# Side-chain variants of a minibinder against a DUF1642 domain-containing protein

Target, a DUF1642 domain-containing protein from Lactobacillales: MEKIETRKSDALEIYKTGGKYILRYPTFNSTMPEVEAEIPEEAVNSYLAGEHTGEELIFFSNTGNWRPKITQEEANRIFLRENPEFLLIDTARKRQYFSEEEFQELLKKAYEVSEEQK

Starting minibinder, 94 residues: PSLVERIVEALKRAKSAEKTRAYIQYMFYELLVIEGDFSKVRELALAIKEAYKGDPDFEKVVFVVQTVLNSLAEELGDEESKEFVRKVVEELNQ

Modelled complex:
Amino acid sequence: MEKIETRKSDALEIYKTGGKYILRYPTFNSTMPEVEAEIPEEAVNSYLAGEHTGEELIFFSNTGNWRPKITQEEANRIFLRENPEFLLIDTARKRQYFSEEEFQELLKKAYEVSEEQK
Amino acid sequence: PSLVERIVEALKRAKSAEKTRAYIQYMFYELLVIEGDFSKVRELALAIKEAYKGDPDFEKVVFVVQTVLNSLAEELGDEESKEFVRKVVEELNQ
Repeated sequence: MEKIETRKSDALEIYKTGGKYILRYPTFNSTMPEVEAEIPEEAVNSYLAGEHTGEELIFFSNTGNWRPKITQEEANRIFLRENPEFLLIDTARKRQYFSEEEFQELLKKAYEVSEEQK
Repeated sequence: PSLVERIVEALKRAKSAEKTRAYIQYMFYELLVIEGDFSKVRELALAIKEAYKGDPDFEKVVFVVQTVLNSLAEELGDEESKEFVRKVVEELNQ
């Protein structure tokens, strides 16, 4: 088992054993203070190359995907476009996320969905 | 159905990892940042965990909830929000 040199600012360790890579990192969970997970070589190489942070590598180890890099406004738009019935809650504040044209279209859809659920 | 039930139903309609993160990010932003309603934040977090029991994405979804909550608490910056989120995260891992 070989310890791979990681960035000093990251609170994680990477080990190589038998052609596999093991990520080890602390958690704030008092019953599981440290976690170990197998990660692919490609993810290790991407981290070491500086393409992803240590926190992103930990996220990858748990989900199989790199963390989506979206803003809160982008997240709000995505959700409300796909679930427009939620525009009927706190409607005036949510107007800010859309052009007036799109907002009116989504409101129309929101009312249609609300009526169908009755 | 309750607001929490409607939110969980919407979450299950997300068709990708990106959309799942976005939905969770929206939902907890509304409850924690906009409303400051700690009770509803905890209720939703536990409801998502319960709703995904037996789902092949269970581990991934619960982890995303924890990540989003921690990120939002850090952006808020106050000790009360950070401590509350820490406790919810511990509870999710039980």

The site combined a hydrophobic helical surface, formed by target Ala75, Ile78, Phe79, Leu80 and Phe86, with a neighbouring patch around target Phe59 and the loop carrying target Arg67 and Pro68. Target Glu82, Glu85, Asp90, Arg93 and Lys94 added charge. Binder helix 2 made most of the contacts, while helix 1 lay against target Phe86 and helix 4 against target Phe59.

All structures and binding outcomes described here were computed, and none was measured. Each mutant was compared with the parent sequence, meaning the best design up to that point.

## The acidic rim and the periphery

The first mutant changed binder alanine 10 to lysine and lysine 19 to arginine, and was predicted to grip the target about as tightly as the parent sequence. Ala10 had rested on target Phe79 and Phe86. Lys10 kept the Phe86 contact and formed a hydrogen bond to target Asn83 and a salt bridge with target Glu85, but binder Arg13 lost those same interactions, suggesting an exchange with no net benefit. Arg19 preserved the salt bridge to target Glu82. Neither swap was kept.

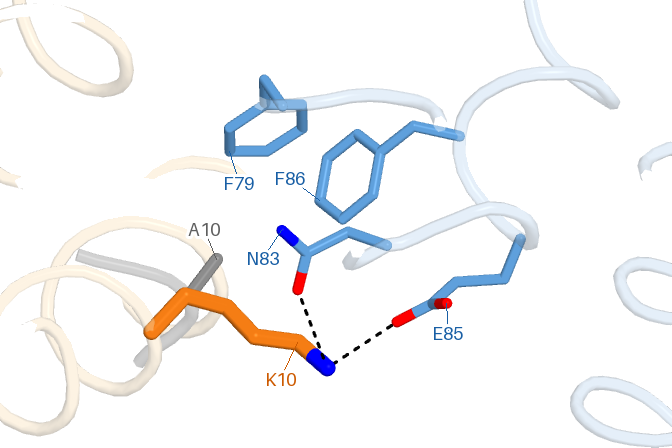
Binder alanine 10 to lysine beside target Phe79, Asn83, Glu85 and Phe86, with the old side chain in gray, the new one in orange and target residues in blue. Each close-up shows one of several predicted models, with close polar atoms joined by dashes; the text follows the consensus of the predictions, so the two can differ.

For binder arginine 13 to lysine with lysine 19 to glutamate, the prediction was probably no real difference in affinity. Lys13 only grazed target Asn83 and no longer paired with target Glu85, while Glu19 replaced a salt bridge to target Glu82 with a like-charge approach. These ion pairs appeared to contribute little, perhaps because water screened them. The parent sequence was retained.

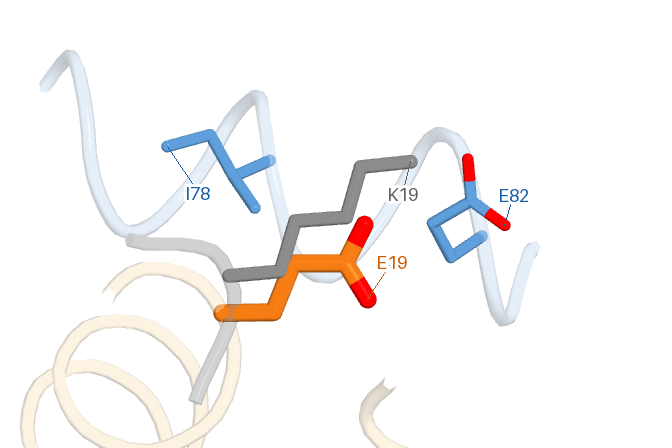
Binder lysine 19 to glutamate, with target Ile78 and Glu82.

Computed binding by the mutant carrying binder leucine 72 to glutamate and glutamate 90 to aspartate resembled that of the parent sequence. Binder position 72 only brushed target Gln72 with either side chain, and shortening binder residue 90 removed a marginal contact with target Phe28. Both positions seemed too peripheral to matter, and the swaps were set aside.

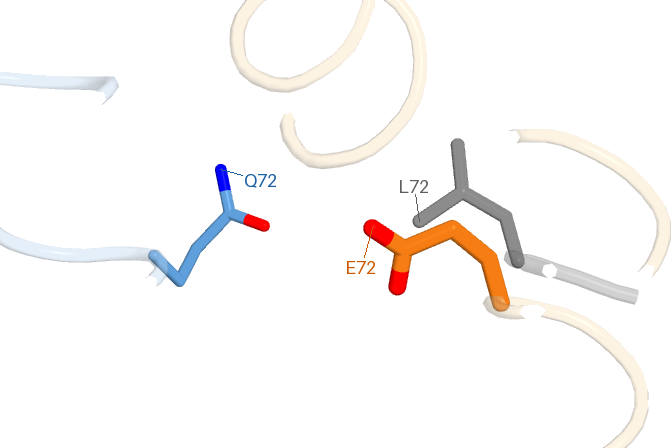
Binder leucine 72 to glutamate, with target Gln72.

## The central helical surface

The form with binder tyrosine 26 to isoleucine and tyrosine 29 to glutamine was predicted to hold the target far less tightly. Tyr26 had lain against target Asn76, Phe79 and Leu80 and hydrogen-bonded to target Lys94, and Tyr29 had rested on target Gln72. The mutant could not be placed reliably on the target, so its contacts were unknown. Isoleucine lacks the reach, flat ring and hydroxyl of tyrosine, which offered a plausible explanation, although the swaps were not tested separately. Both were discarded.

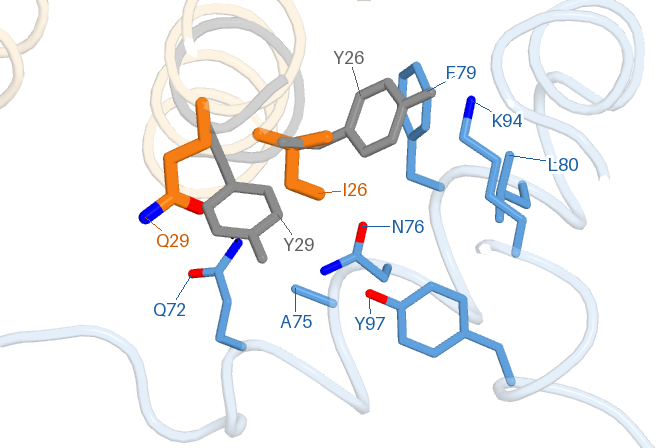
Binder tyrosine 26 to isoleucine and tyrosine 29 to glutamine, with target Gln72, Asn76, Phe79, Leu80 and Lys94.

Changing binder tyrosine 23 to phenylalanine and lysine 87 to glutamate probably made no real difference to modelled affinity. Without the hydroxyl, residue 23 lost its hydrogen bonds to target Glu82 and Asn83, but the ring stayed against target Phe79 and Glu82 and also met target Ile78. Those hydrogen bonds therefore looked dispensable. Binder residue 87 made no lasting contact in either form, and the parent sequence stood.

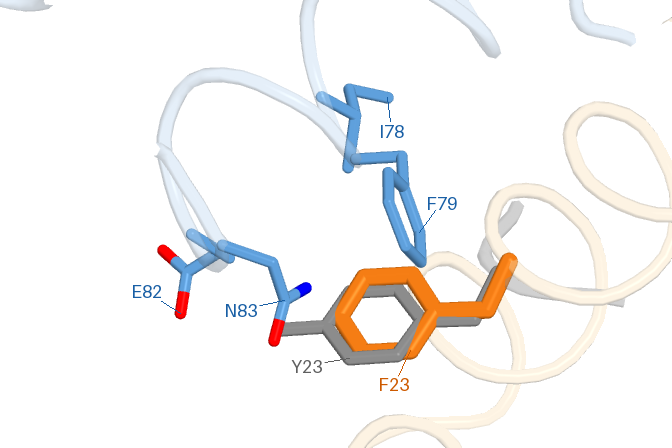
Binder tyrosine 23 to phenylalanine, with target Ile78, Phe79, Glu82 and Asn83.

With binder alanine 10 to histidine and tyrosine 29 to histidine, predicted binding was close to that of the parent sequence. His10 traded nonpolar contact with target Phe79 and Phe86 for hydrogen bonds to target Asn83 and Glu85. His29 leaned on target Gln72 as tyrosine had, suggesting that a smaller ring sufficed. Neither swap was carried forward.

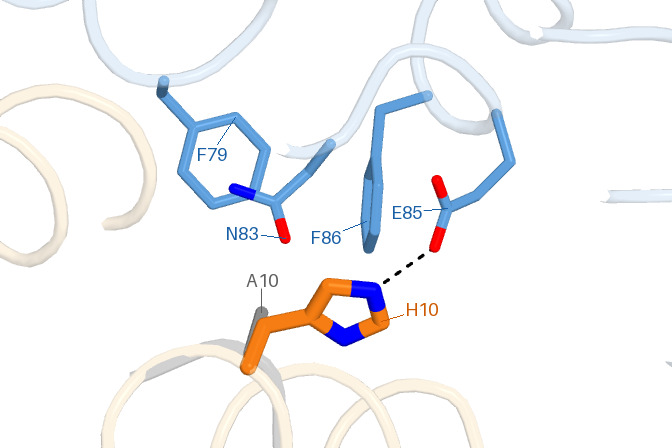
Binder alanine 10 to histidine, with target Phe79, Asn83, Glu85 and Phe86.

The mutant combining binder tyrosine 23 to glutamine and isoleucine 34 to glutamine was expected to grip about as tightly as the parent sequence. Gln23 kept contact with target Phe79 and a hydrogen bond to target Asn83, while releasing target Glu82. Gln34 lay against target Arg93, as isoleucine had. Position 23 thus did not seem to require an aromatic ring. The parent sequence remained in place.

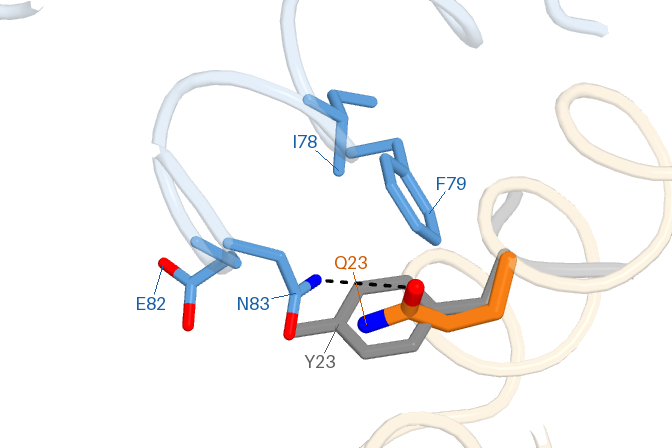
Binder tyrosine 23 to glutamine, with target Ile78, Phe79, Glu82 and Asn83.

The computed reading for binder alanine 10 to threonine and arginine 13 to asparagine was probably no change in affinity. Thr10 touched target Phe79 and Asn83 and no longer met target Phe86. The short Asn13 gave up arginine's links to target Asn83 and Glu85, further evidence that these counted for little. The swaps were not retained.

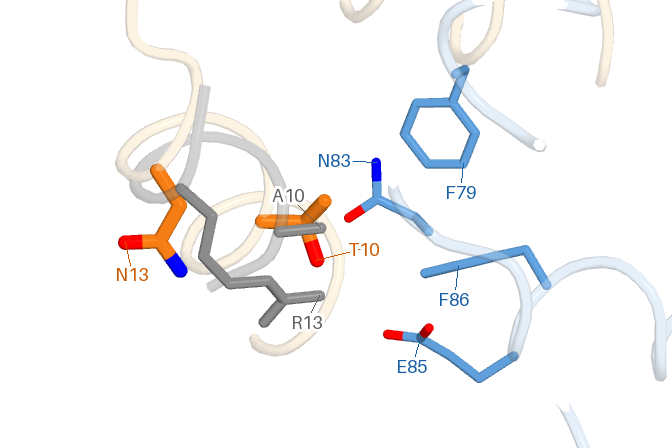
Binder alanine 10 to threonine and arginine 13 to asparagine, with target Phe79, Asn83, Glu85 and Phe86.

## Packing along binder helices 1 and 2

Predicted binding by the mutant with binder isoleucine 7 to tyrosine and alanine 17 to phenylalanine surpassed that of the parent sequence. Ile7 had reached only target Phe86, whereas Tyr7 spanned target Phe79 and Phe86. Ala17 had scarcely met target Asn65, whereas Phe17 settled against target Phe59, Thr63, Asn65 and Pro68. The larger rings probably buried surface that had been left open, though their separate shares were unresolved. This mutant became the parent sequence.

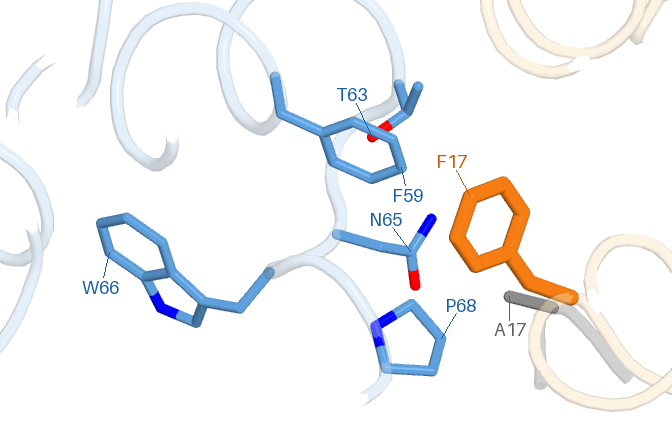
Binder alanine 17 to phenylalanine, with target Phe59, Thr63, Asn65, Trp66 and Pro68.

The form with binder arginine 6 to methionine and phenylalanine 17 to histidine was modelled as gripping less tightly. Met6 lay on target Phe86 as arginine had, and His17 had the same target neighbours as Phe17, so the contacts did not explain the loss. A smaller, more polar ring may have suited target Phe59 and Pro68 less well, but an effect of binder Met6 could not be excluded. Both swaps were dropped.

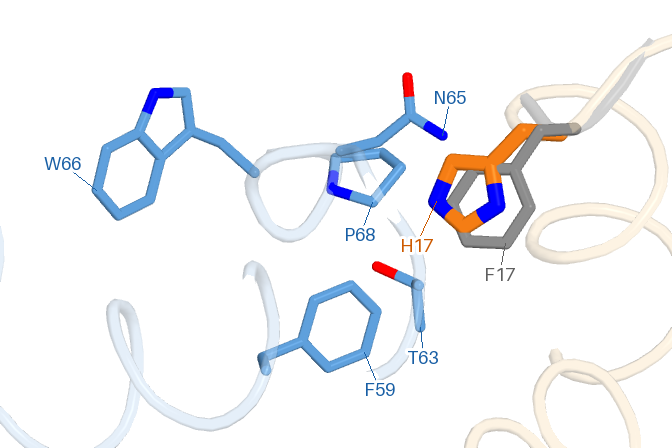
Binder phenylalanine 17 to histidine, with target Phe59, Thr63, Asn65, Trp66 and Pro68.

For binder tyrosine 29 to isoleucine with asparagine 93 to glutamate, predicted affinity was probably no different. Ile29 maintained the contact with target Gln72, which evidently needed no ring. Binder residue 93 stayed at the margin, skimming target Thr27 and Phe28 instead of target Asn29. The tolerance at binder position 29 pointed indirectly to the removal of Tyr26 as the source of the earlier large loss. The parent sequence was unchanged.

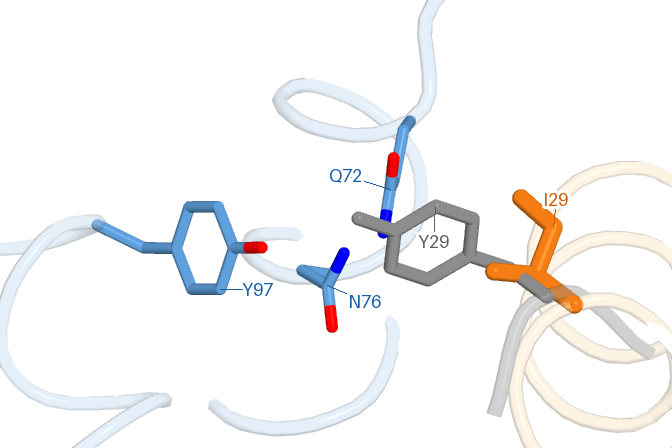
Binder tyrosine 29 to isoleucine, with target Gln72, Asn76 and Tyr97.

Computed binding by the mutant with binder tyrosine 7 to arginine and alanine 22 to leucine trailed far behind that of the parent sequence. Arg7 kept target Phe86 but lost target Phe79. Leu22 added target Ile70 to alanine's contacts with target Ala75 and Ile78, yet binder Leu3 and Arg6 came away from target Phe86, and binder Phe17 from target Phe59. Leucine may have wedged the surfaces apart, or the charged arginine may have fitted the aromatic patch poorly. Neither swap was kept.

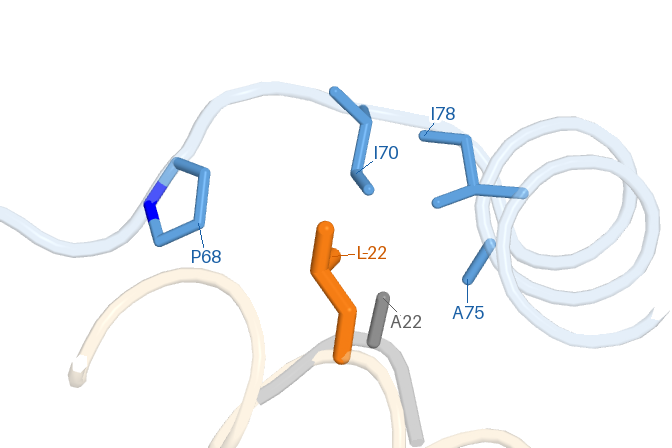
Binder alanine 22 to leucine, with target Pro68, Ile70, Ala75 and Ile78.

## The surroundings of target Arg67 and Asp90

For binder arginine 21 to aspartate with phenylalanine 63 to tyrosine, the prediction was a probable gain in affinity. Arg21 had placed a positive charge next to target Arg67. Asp21 formed a salt bridge with that residue and stayed against target Pro68. Tyr63 kept the contacts with target Phe59 and Asn62 and extended to target Thr63, and binder Thr67 now touched target Arg67. Replacing repulsion with attraction was a likely contributor, although its effect was not separated from that of the tyrosine. Both swaps entered the parent sequence.

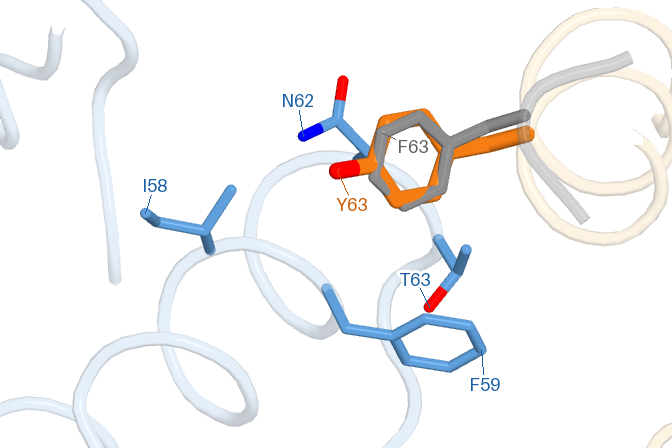
Binder phenylalanine 63 to tyrosine, with target Ile58, Phe59, Asn62 and Thr63.

The form with binder glutamate 35 to methionine and lysine 53 to threonine was predicted to hold the target about as tightly as the parent sequence. Met35 removed a negative charge near target Asp90 but made no stable contact of its own, and binder loop residue 53 had none before or after. That repulsion was presumably weak. The swaps were left out.

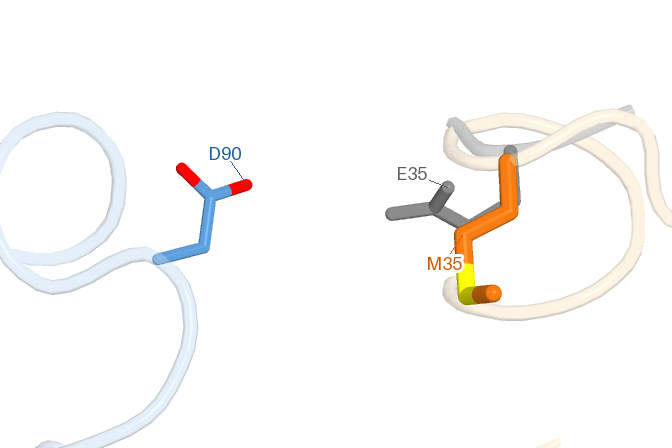
Binder glutamate 35 to methionine, with target Asp90.

Modelled binding after binder threonine 67 to aspartate and lysine 87 to glutamate resembled that of the parent sequence. Asp67 stayed on target Phe59 and turned threonine's contact with target Arg67 into a salt bridge, while binder Asp21 lost its own. The acids appeared to compete for the same partner. Binder residue 87 again lay outside the interface, and neither swap was adopted.

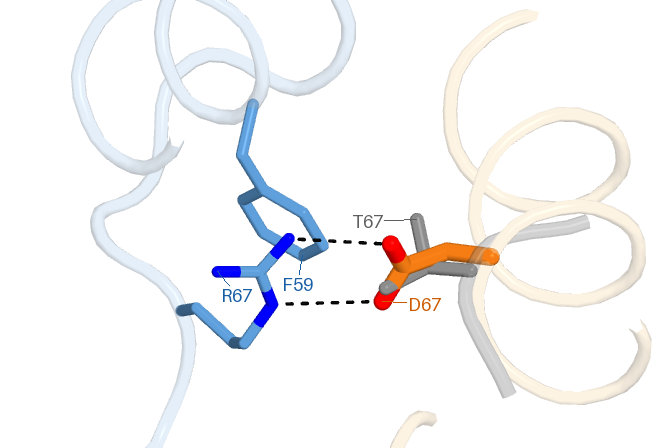
Binder threonine 67 to aspartate, with target Phe59 and Arg67.

## The surface at target Phe79 and Leu80

Changing binder tyrosine 26 to leucine and methionine 27 to leucine gave a probable loss in computed affinity. Leu26 touched target Ala75, Asn76 and Phe79, but lacked tyrosine's contact with target Leu80 and its hydrogen bond to target Lys94. Leu27 met target Phe79 as methionine had, while binder Tyr7 lost contact with that ring. The result was consistent with a need for tyrosine's length and hydroxyl at binder position 26, though that swap was again not made alone. The parent sequence was retained.

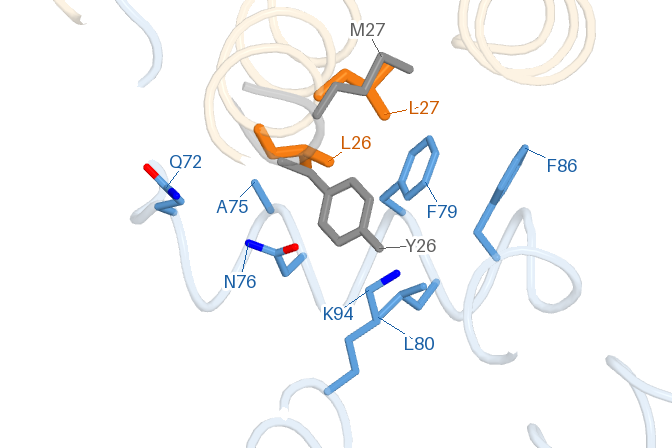
Binder tyrosine 26 to leucine and methionine 27 to leucine, with target Ala75, Asn76, Phe79, Leu80 and Lys94.

## The whole interface

The best design carried binder isoleucine 7 to tyrosine, alanine 17 to phenylalanine, arginine 21 to aspartate and phenylalanine 63 to tyrosine. Its predicted binding ranked far above that of the starting design, and its interface was modelled with confidence.

Final minibinder: PSLVERYVEALKRAKSFEKTDAYIQYMFYELLVIEGDFSKVRELALAIKEAYKGDPDFEKVVYVVQTVLNSLAEELGDEESKEFVRKVVEELNQ

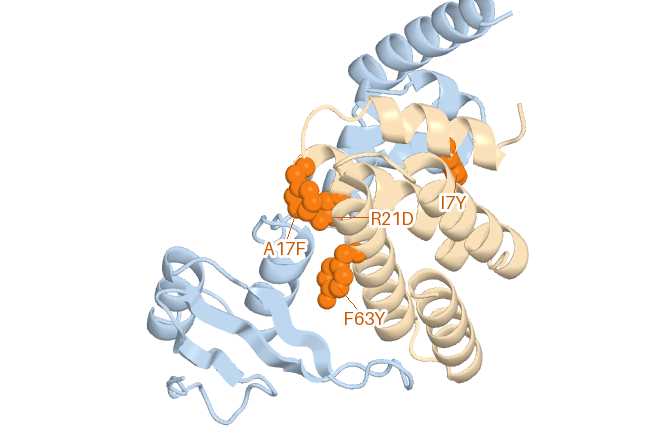
The final complex, with the target in pale blue, the binder in pale orange and side chains that differ from the start as orange spheres.

Because the swaps came in pairs, preferences at single positions remained inferences. The predictions favored aromatic binder residues on both hydrophobic patches: Tyr7 and Tyr26 around target Phe79, with Tyr26 also reaching target Lys94, and Phe17 and Tyr63 around target Phe59. They also favored a small residue at binder position 22, facing target Ala75 and Ile78, and an acid such as binder Asp21 beside target Arg67.

Binder positions 10, 13, 19, 23, 29 and 34 accepted other side chains, and neither new polar bonds at the acidic rim nor a second acid near target Arg67 improved predicted binding. The changes to avoid, on these predictions, were an aliphatic residue at binder position 26, extra bulk at 22, a positive charge at 7 or 21, and a small or polar side chain at 17.